Mutational analysis of a minibinder designed against an archaeal acetolactate synthase

The target was an archaeal acetolactate synthase, or possibly one domain of it. The site comprised an exposed strand edge, the helix beside it and the face of the adjoining sheet. All structures and binding effects described here were predicted by computation, and none was measured.

Target sequence: MEVISMVVNDEFGVMQRIMGEFTRRKINVDTIVVGKCEMPGKSRVVLTVSDRKQAEWAVDSLQRLHDIIQVELVDESRQEAYALVGNTFGKARLIGSMEEVEKMLQATNPDRFIRAVSAI

Starting binder, 83 residues: REEFEALLRQYPGVEFELEREGELYFLDLRIYDEDEDRYTEVPIAGERDDGDVVAAMRIRSKNPDVQGVAMEIFLEFREFVRQ

Backbone model:
Amino acid sequence: MEVISMVVNDEFGVMQRIMGEFTRRKINVDTIVVGKCEMPGKSRVVLTVSDRKQAEWAVDSLQRLHDIIQVELVDESRQEAYALVGNTFGKARLIGSMEEVEKMLQATNPDRFIRAVSAI
Amino acid sequence: REEFEALLRQYPGVEFELEREGELYFLDLRIYDEDEDRYTEVPIAGERDDGDVVAAMRIRSKNPDVQGVAMEIFLEFREFVRQ
């Protein structure tokens, strides 16, 4: 599993073009997290891709786009798991190492969850 | 809200359920995967924080058409939560 982190100009058309790059290249994205980041007025997009060559190809291609401020493959030591968990009685957030969150999900076996990766 | 749901209904092969609890939104998509001849689940969640949105999506399908539809809806969902 490879993790791509990018900082972008957060405009709808820009986001469409970025997502379109992955789709046109048939790069399979497993998870996406998008949110506010350390640069004012910009957003961070963190994606997971199962194939390393596809991830490297994506990073190289995205680096050439004007609306991409930064893009990188994220080292394993900087990766964190982010999960939203739900069942019929409530919702919760899980944040921690990949192993910790995976163990918690396996142990609790929630009715519904979304697990993604964040980079700090 | 009504406009977002109407937009989603225009996608062929898409079913959805939208739930809100405070500033948390869950959008459970089911997208028809022609390669697998079945619906695949694409869970989406978002949280609004004072004009900013954190949103996440998980896609299990490797079908490029499912990937494309999911990404389009994800961006529309983000804008809906942001408003």

The binder's fourth strand paired with the target's edge strand from Asp30 to Val34, while its second helix lay against the target helix. Each step mutated the parent sequence, meaning the best binder up to that point.

Step 1. Glutamate 47 was mutated to tyrosine and glutamine 67 to asparagine, and predicted affinity increased. On the binder's third strand, Glu47 had formed a salt bridge with target Arg93. Tyrosine hydrogen-bonded to that arginine and also packed against target Leu84 and Lys91. In the second helix, Asn67 preserved a hydrogen bond to the backbone of target Val29. The ring's broader contact may have helped, but neither mutation was tested alone. Both were carried forward.

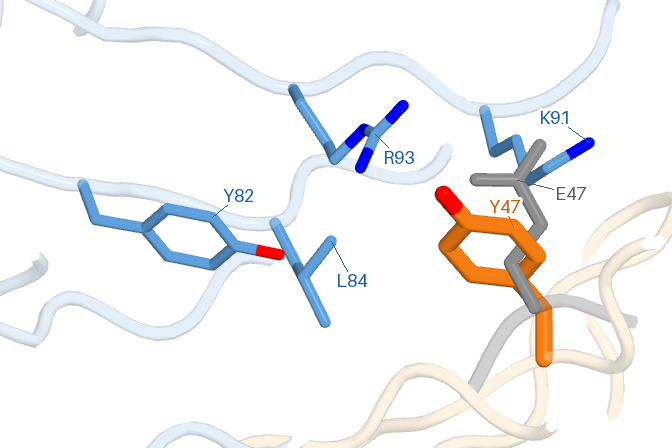
Glutamate 47 to tyrosine, with the old side chain in gray, the new one in orange, and target Tyr82, Leu84, Lys91 and Arg93 in blue. The close-ups each come from a single predicted structure, whose polar contacts are dashed; only those that persist from model to model count as bonds in the text.

Step 2. Asparagine 67 to aspartate came out behind in the prediction. The hydrogen bond to the backbone of target Val29 gave way to one with target Asn28. Aspartate lacks the amide that lets asparagine donate to a backbone carbonyl, which probably explained the result. Asn67 was retained.

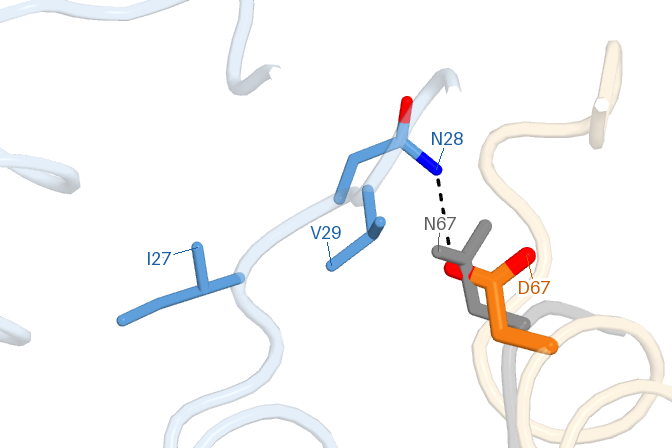
Asparagine 67 to aspartate, with target Ile27, Asn28 and Val29.

Step 3. Mutating aspartate 28 to tyrosine and glutamate 79 to alanine made the binder far less likely to bind, by the model. Asp28, on the second strand, had formed a salt bridge with target Arg112, and Glu79, in the second helix, had rested against target Phe12. The mutant could not be placed reliably, so its contacts offered no explanation. It was discarded.

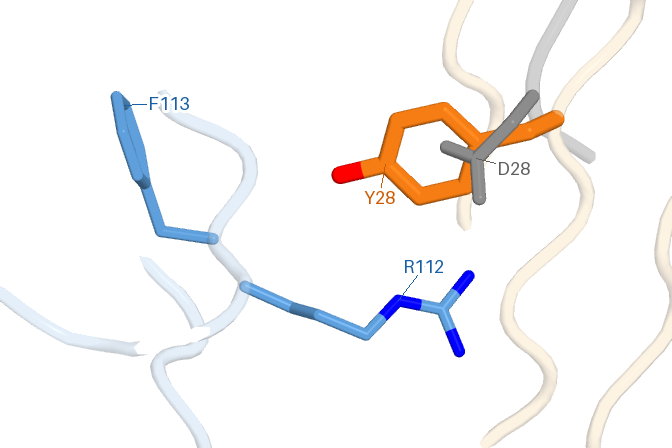
Aspartate 28 to tyrosine, with target Arg112 and Phe113.

Step 4. Proline 43 to tyrosine, together with alanine 45 to tyrosine, was predicted to be very harmful. On the third strand, Pro43 had packed against target Ile114, whereas Tyr43 only grazed it and target Phe113. Tyr45 kept alanine's contact with target Leu84 and added Ile114. Two rings may have crowded the space between the sheets. Neither was kept.

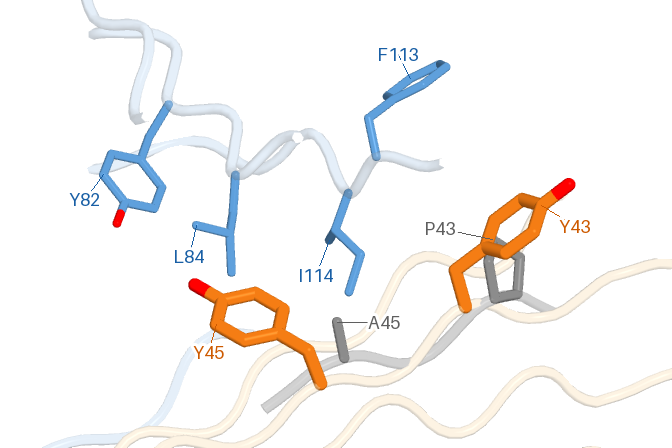
Alanine 45 to tyrosine and proline 43 to tyrosine, with target Tyr82, Leu84, Phe113 and Ile114.

Step 5. Proline 43 to glutamate came out ahead in the prediction. Glutamate lay against target Ile114 as proline had, and elsewhere binder Lys62 gained a salt bridge with target Asp30. The local contact did not explain the gain, although replacing proline restores a backbone amide hydrogen and may have suited the strand. This mutant became the parent sequence.

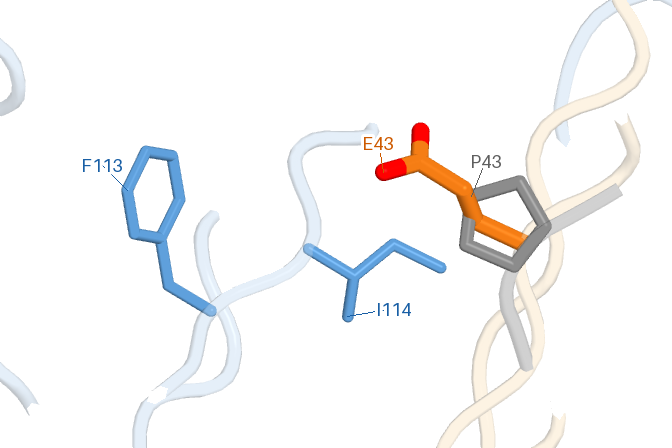
Proline 43 to glutamate, with target Phe113 and Ile114.

Step 6. With tyrosine 47 mutated to proline and alanine 55 to tyrosine, predicted affinity decreased sharply. Tyr47 had packed against target Lys91, but proline found no stable partner. Position 55, on the fourth strand, kept its backbone pairing with target Val34. Proline may have distorted the third strand as well as removing the ring, though its share was not isolated. The pair was rejected.

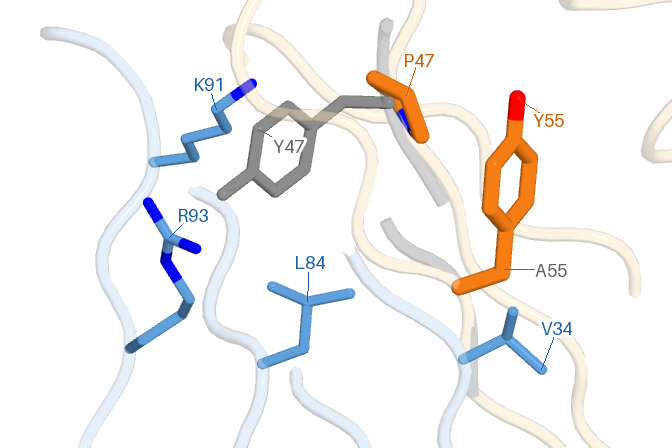
Alanine 55 to tyrosine and tyrosine 47 to proline, with target Val34, Leu84, Lys91 and Arg93.

Step 7. Glutamate 76 to glutamine was predicted to be harmless. Both side chains leaned from the second helix onto target Phe12, suggesting that this contact did not depend on charge. With no gain, the parent sequence was unchanged.

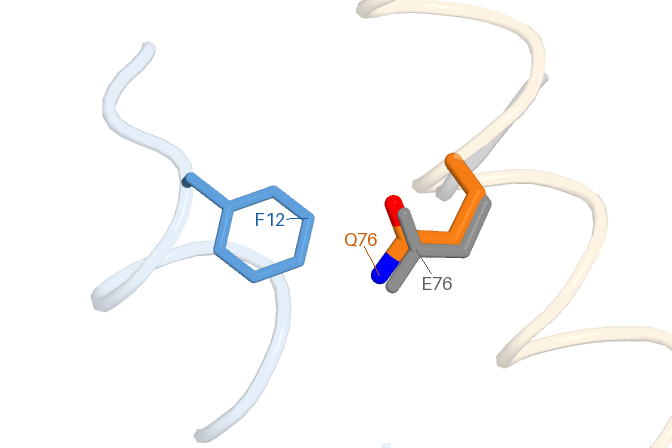
Glutamate 76 to glutamine, with target Phe12.

Step 8. Phenylalanine 26 to arginine, combined with leucine 75 to glutamate, came out far behind in the prediction. Leu75, in the second helix, had nestled among target Phe12, Met15, Gln16 and Met19. Glutamate held only Met15 and brought negative charge near target Asp10. On the second strand, Arg26 still lay against target Arg112, but exchanged packing on target Phe113 for a hydrogen bond to its backbone. Either loss of nonpolar contact could have been costly, and both mutations were dropped.

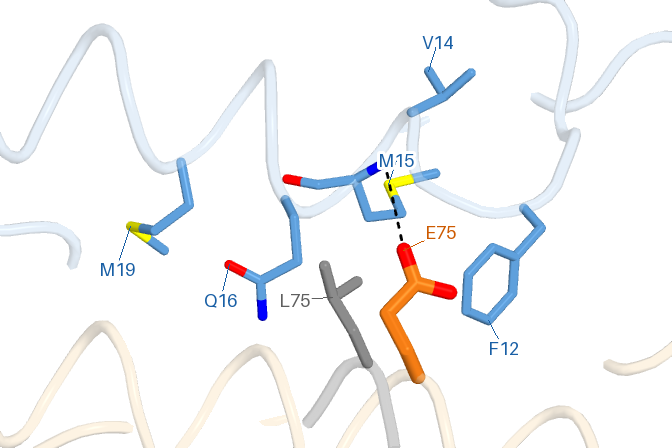
Leucine 75 to glutamate, with target Phe12, Val14, Met15, Gln16 and Met19.

Step 9. Mutation of glutamate 43 to histidine decreased predicted affinity. Histidine hardly reached target Ile114, on which glutamate had packed. A flexible side chain perhaps settled there more readily than a rigid ring. Glu43 stayed.

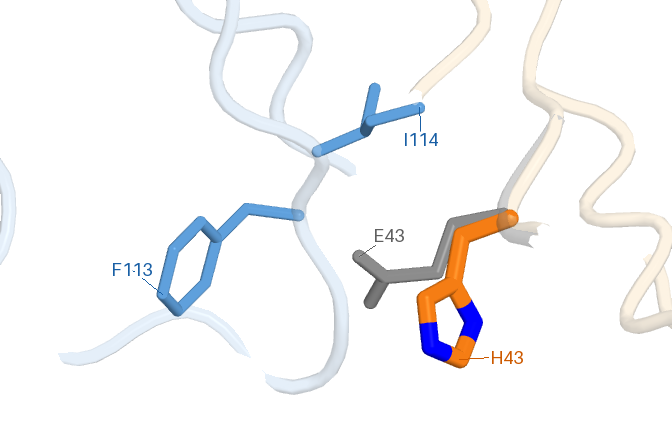
Glutamate 43 to histidine, with target Phe113 and Ile114.

Step 10. Glutamate 19 to leucine left the design about as likely to bind, by the model. This first-strand position traded a salt bridge with target Arg112 for packing against it. Arginine has an aliphatic stem as well as a charged tip, so either partner may have sufficed. The mutation was not adopted.

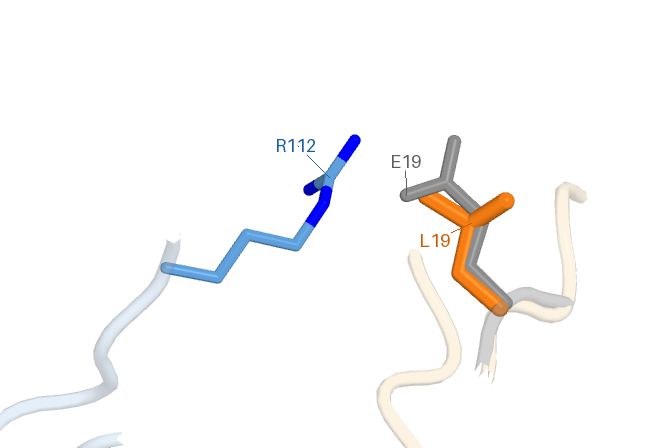
Glutamate 19 to leucine, with target Arg112.

Step 11. Aspartate 49 to leucine came out level in the prediction. Aspartate, on the third strand, had made no lasting contact, and leucine merely brushed target Lys36 and Arg93. The position appeared peripheral and was left as it was.

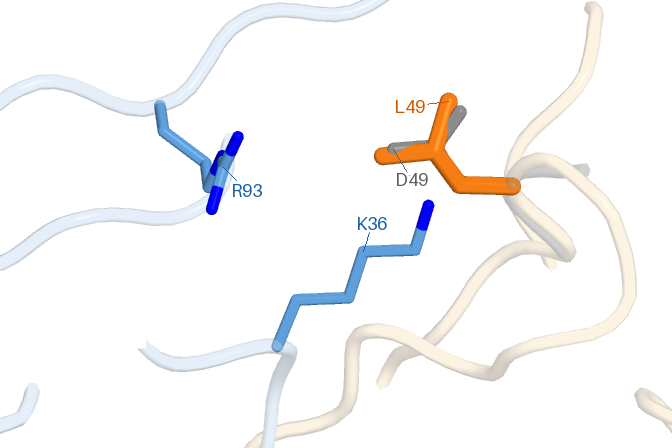
Aspartate 49 to leucine, with target Lys36 and Arg93.

Step 12. When arginine 78 was mutated to lysine, predicted affinity changed little. Lysine preserved the salt bridge from the second helix to target Asp10 but lost arginine's packing on target Val34. Either positive side chain seemed adequate, and Arg78 remained.

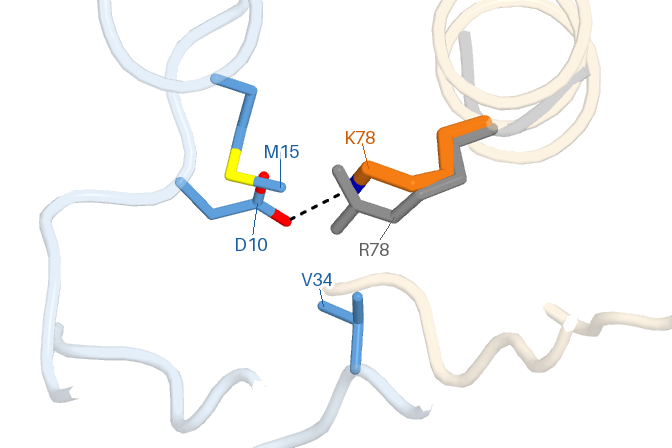
Arginine 78 to lysine, with target Asp10, Met15 and Val34.

Step 13. Leucine 24 to lysine and glutamate 43 to tryptophan were together predicted to be strongly harmful. Leu24, on the second strand, had covered target Leu84 and Val85, whereas lysine lay against target Lys91. Trp43 contacted target Phe113 as well as Ile114. Uncovering the nonpolar patch, adding bulk at position 43, or both may have been responsible. The mutant was set aside.

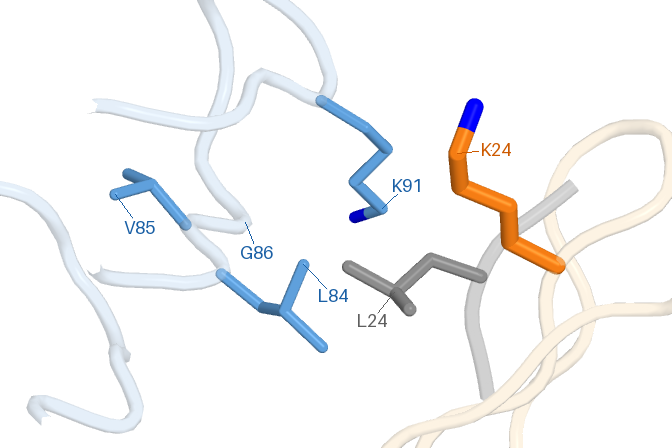
Leucine 24 to lysine, with target Leu84, Val85, Gly86 and Lys91.

Step 14. Phenylalanine 74 to methionine caused a large decrease in predicted affinity. From the second helix, the ring had spanned target Ile32 and Val34, but methionine reached only Ile32. Farther away, binder Glu23 lost its salt bridge with target Lys91. Hydrophobicity alone was apparently insufficient, and a broad, flat side chain probably covered the edge strand better. Phe74 was kept.

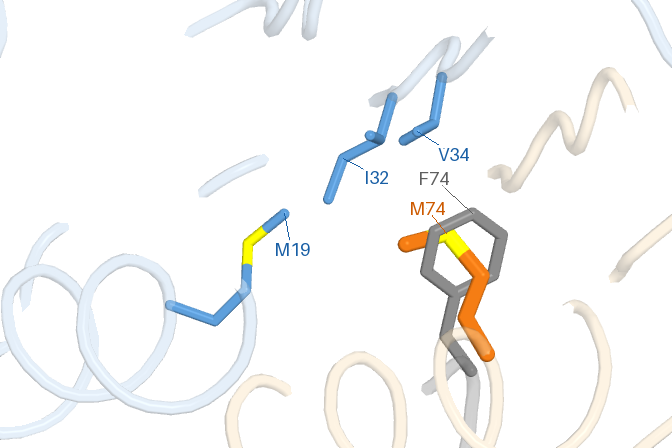
Phenylalanine 74 to methionine, with target Met19, Ile32 and Val34.

Step 15. A binder with tyrosine 47 mutated to phenylalanine and alanine 56 to glutamate was much less likely to bind, by the model. Phe47 still packed on target Lys91 and added target Leu84. On the fourth strand, Ala56 had fitted against target Val33 and Ile114. Glutamate also reached target Tyr82 and Leu84, hydrogen-bonding to the latter's backbone. Burying a charge there may have outweighed the added contacts, although the lost hydroxyl at position 47 could also have mattered. Neither mutation went forward.

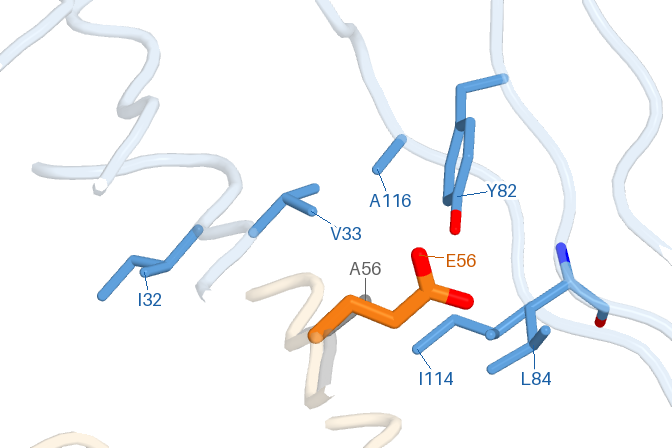
Alanine 56 to glutamate, with target Ile32, Val33, Tyr82, Leu84, Ile114 and Ala116.

Step 16. Aspartate 52 to histidine, paired with methionine 71 to glutamine, was predicted to be neutral. His52, on the fourth strand, lay against target Lys36 as aspartate had. In the second helix, Gln71 kept methionine's contact with target Met19 but not with target Ile32. Both positions seemed tolerant, unless their effects cancelled. The parent sequence stood.

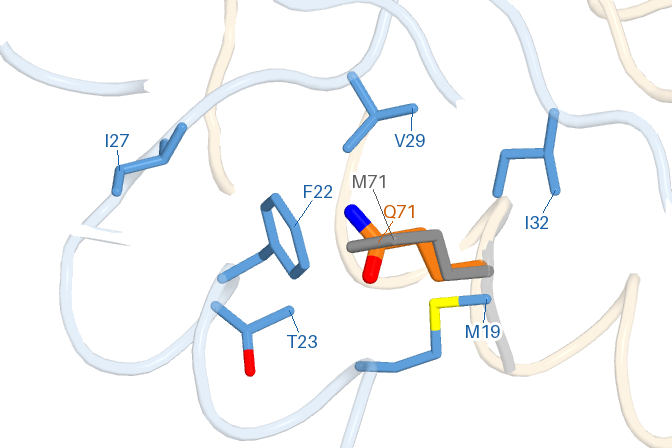
Methionine 71 to glutamine, with target Met19, Phe22, Thr23, Ile27, Val29 and Ile32.

Step 17. Lysine 62 to arginine, with leucine 75 to glutamate, fell far behind in the prediction. In its loop, Arg62 retained the backbone hydrogen bond to target Asn28 but lost the salt bridge with target Asp30. Glu75 again kept only Met15 from leucine's patch on the target helix. The resemblance to step 8 pointed to Glu75, though it was never tested alone. The pair was discarded.

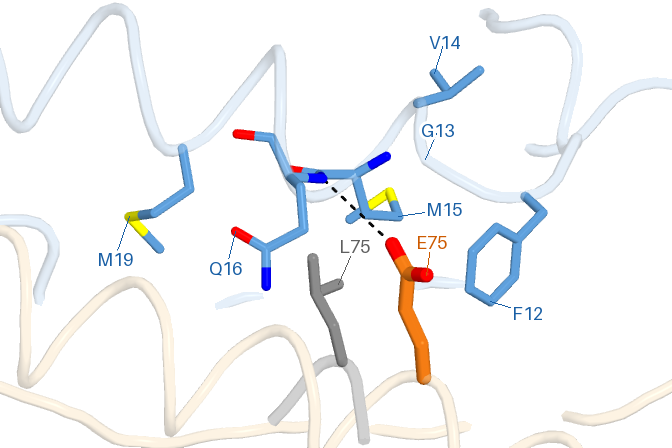
Leucine 75 to glutamate, with target Phe12, Gly13, Val14, Met15, Gln16 and Met19.

Step 18. Alanine 45 to valine was predicted to be harmful. Valine kept the contact with target Ile114 and added target Leu84, so no lost contact accounted for the result. As with tyrosine in step 4, the larger side chain may have crowded the sheets. Ala45 was retained.

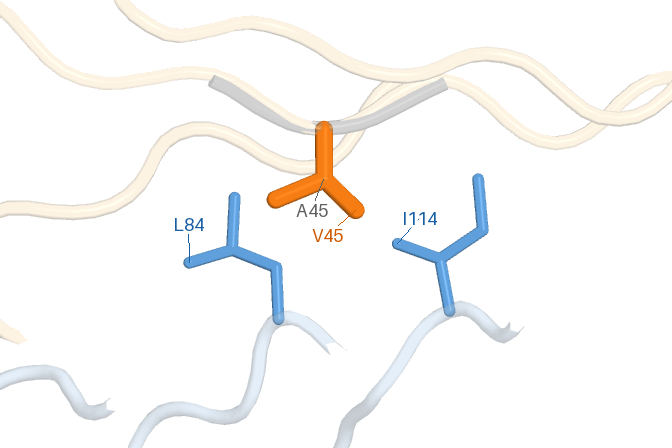
Alanine 45 to valine, with target Leu84 and Ile114.

The best design overall came from step 5 and carried Glu43, Tyr47 and Asn67. It was far more likely to bind than the starting binder, by the model, and its interface was predicted with confidence.

Final binder: REEFEALLRQYPGVEFELEREGELYFLDLRIYDEDEDRYTEVEIAGYRDDGDVVAAMRIRSKNPDVNGVAMEIFLEFREFVRQ

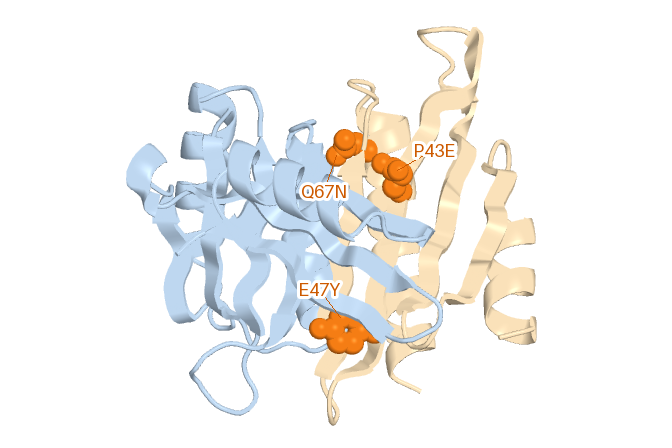
The final complex, with the target in pale blue, the binder in pale orange and side chains that differ from the start as orange spheres.

The favored design paired the backbone of binder residues 55, 57 and 59 with the target's edge strand. Beside this pairing, the predictions favored an aromatic ring at binder position 74 over target Ile32 and Val34, and a neutral amide at 67 for the backbone of target Val29. On the target's sheet, they favored a small residue at binder position 45 and glutamate at 43, both against target Ile114.

Evidence from paired mutations was less direct. It favored tyrosine at binder position 47 by target Lys91, alanine at 56, and nonpolar residues at 24, 26 and 75, the last against target Phe12, Met15 and Met19. Salt bridges to target Asp10, Asp30, Lys91 and Arg112 completed the interface, while binder positions 19, 49, 76 and 78 accepted the substitutions tried. The predictions argued against charge on the nonpolar patches, rings at 43, extra bulk at 45 and proline in the third strand.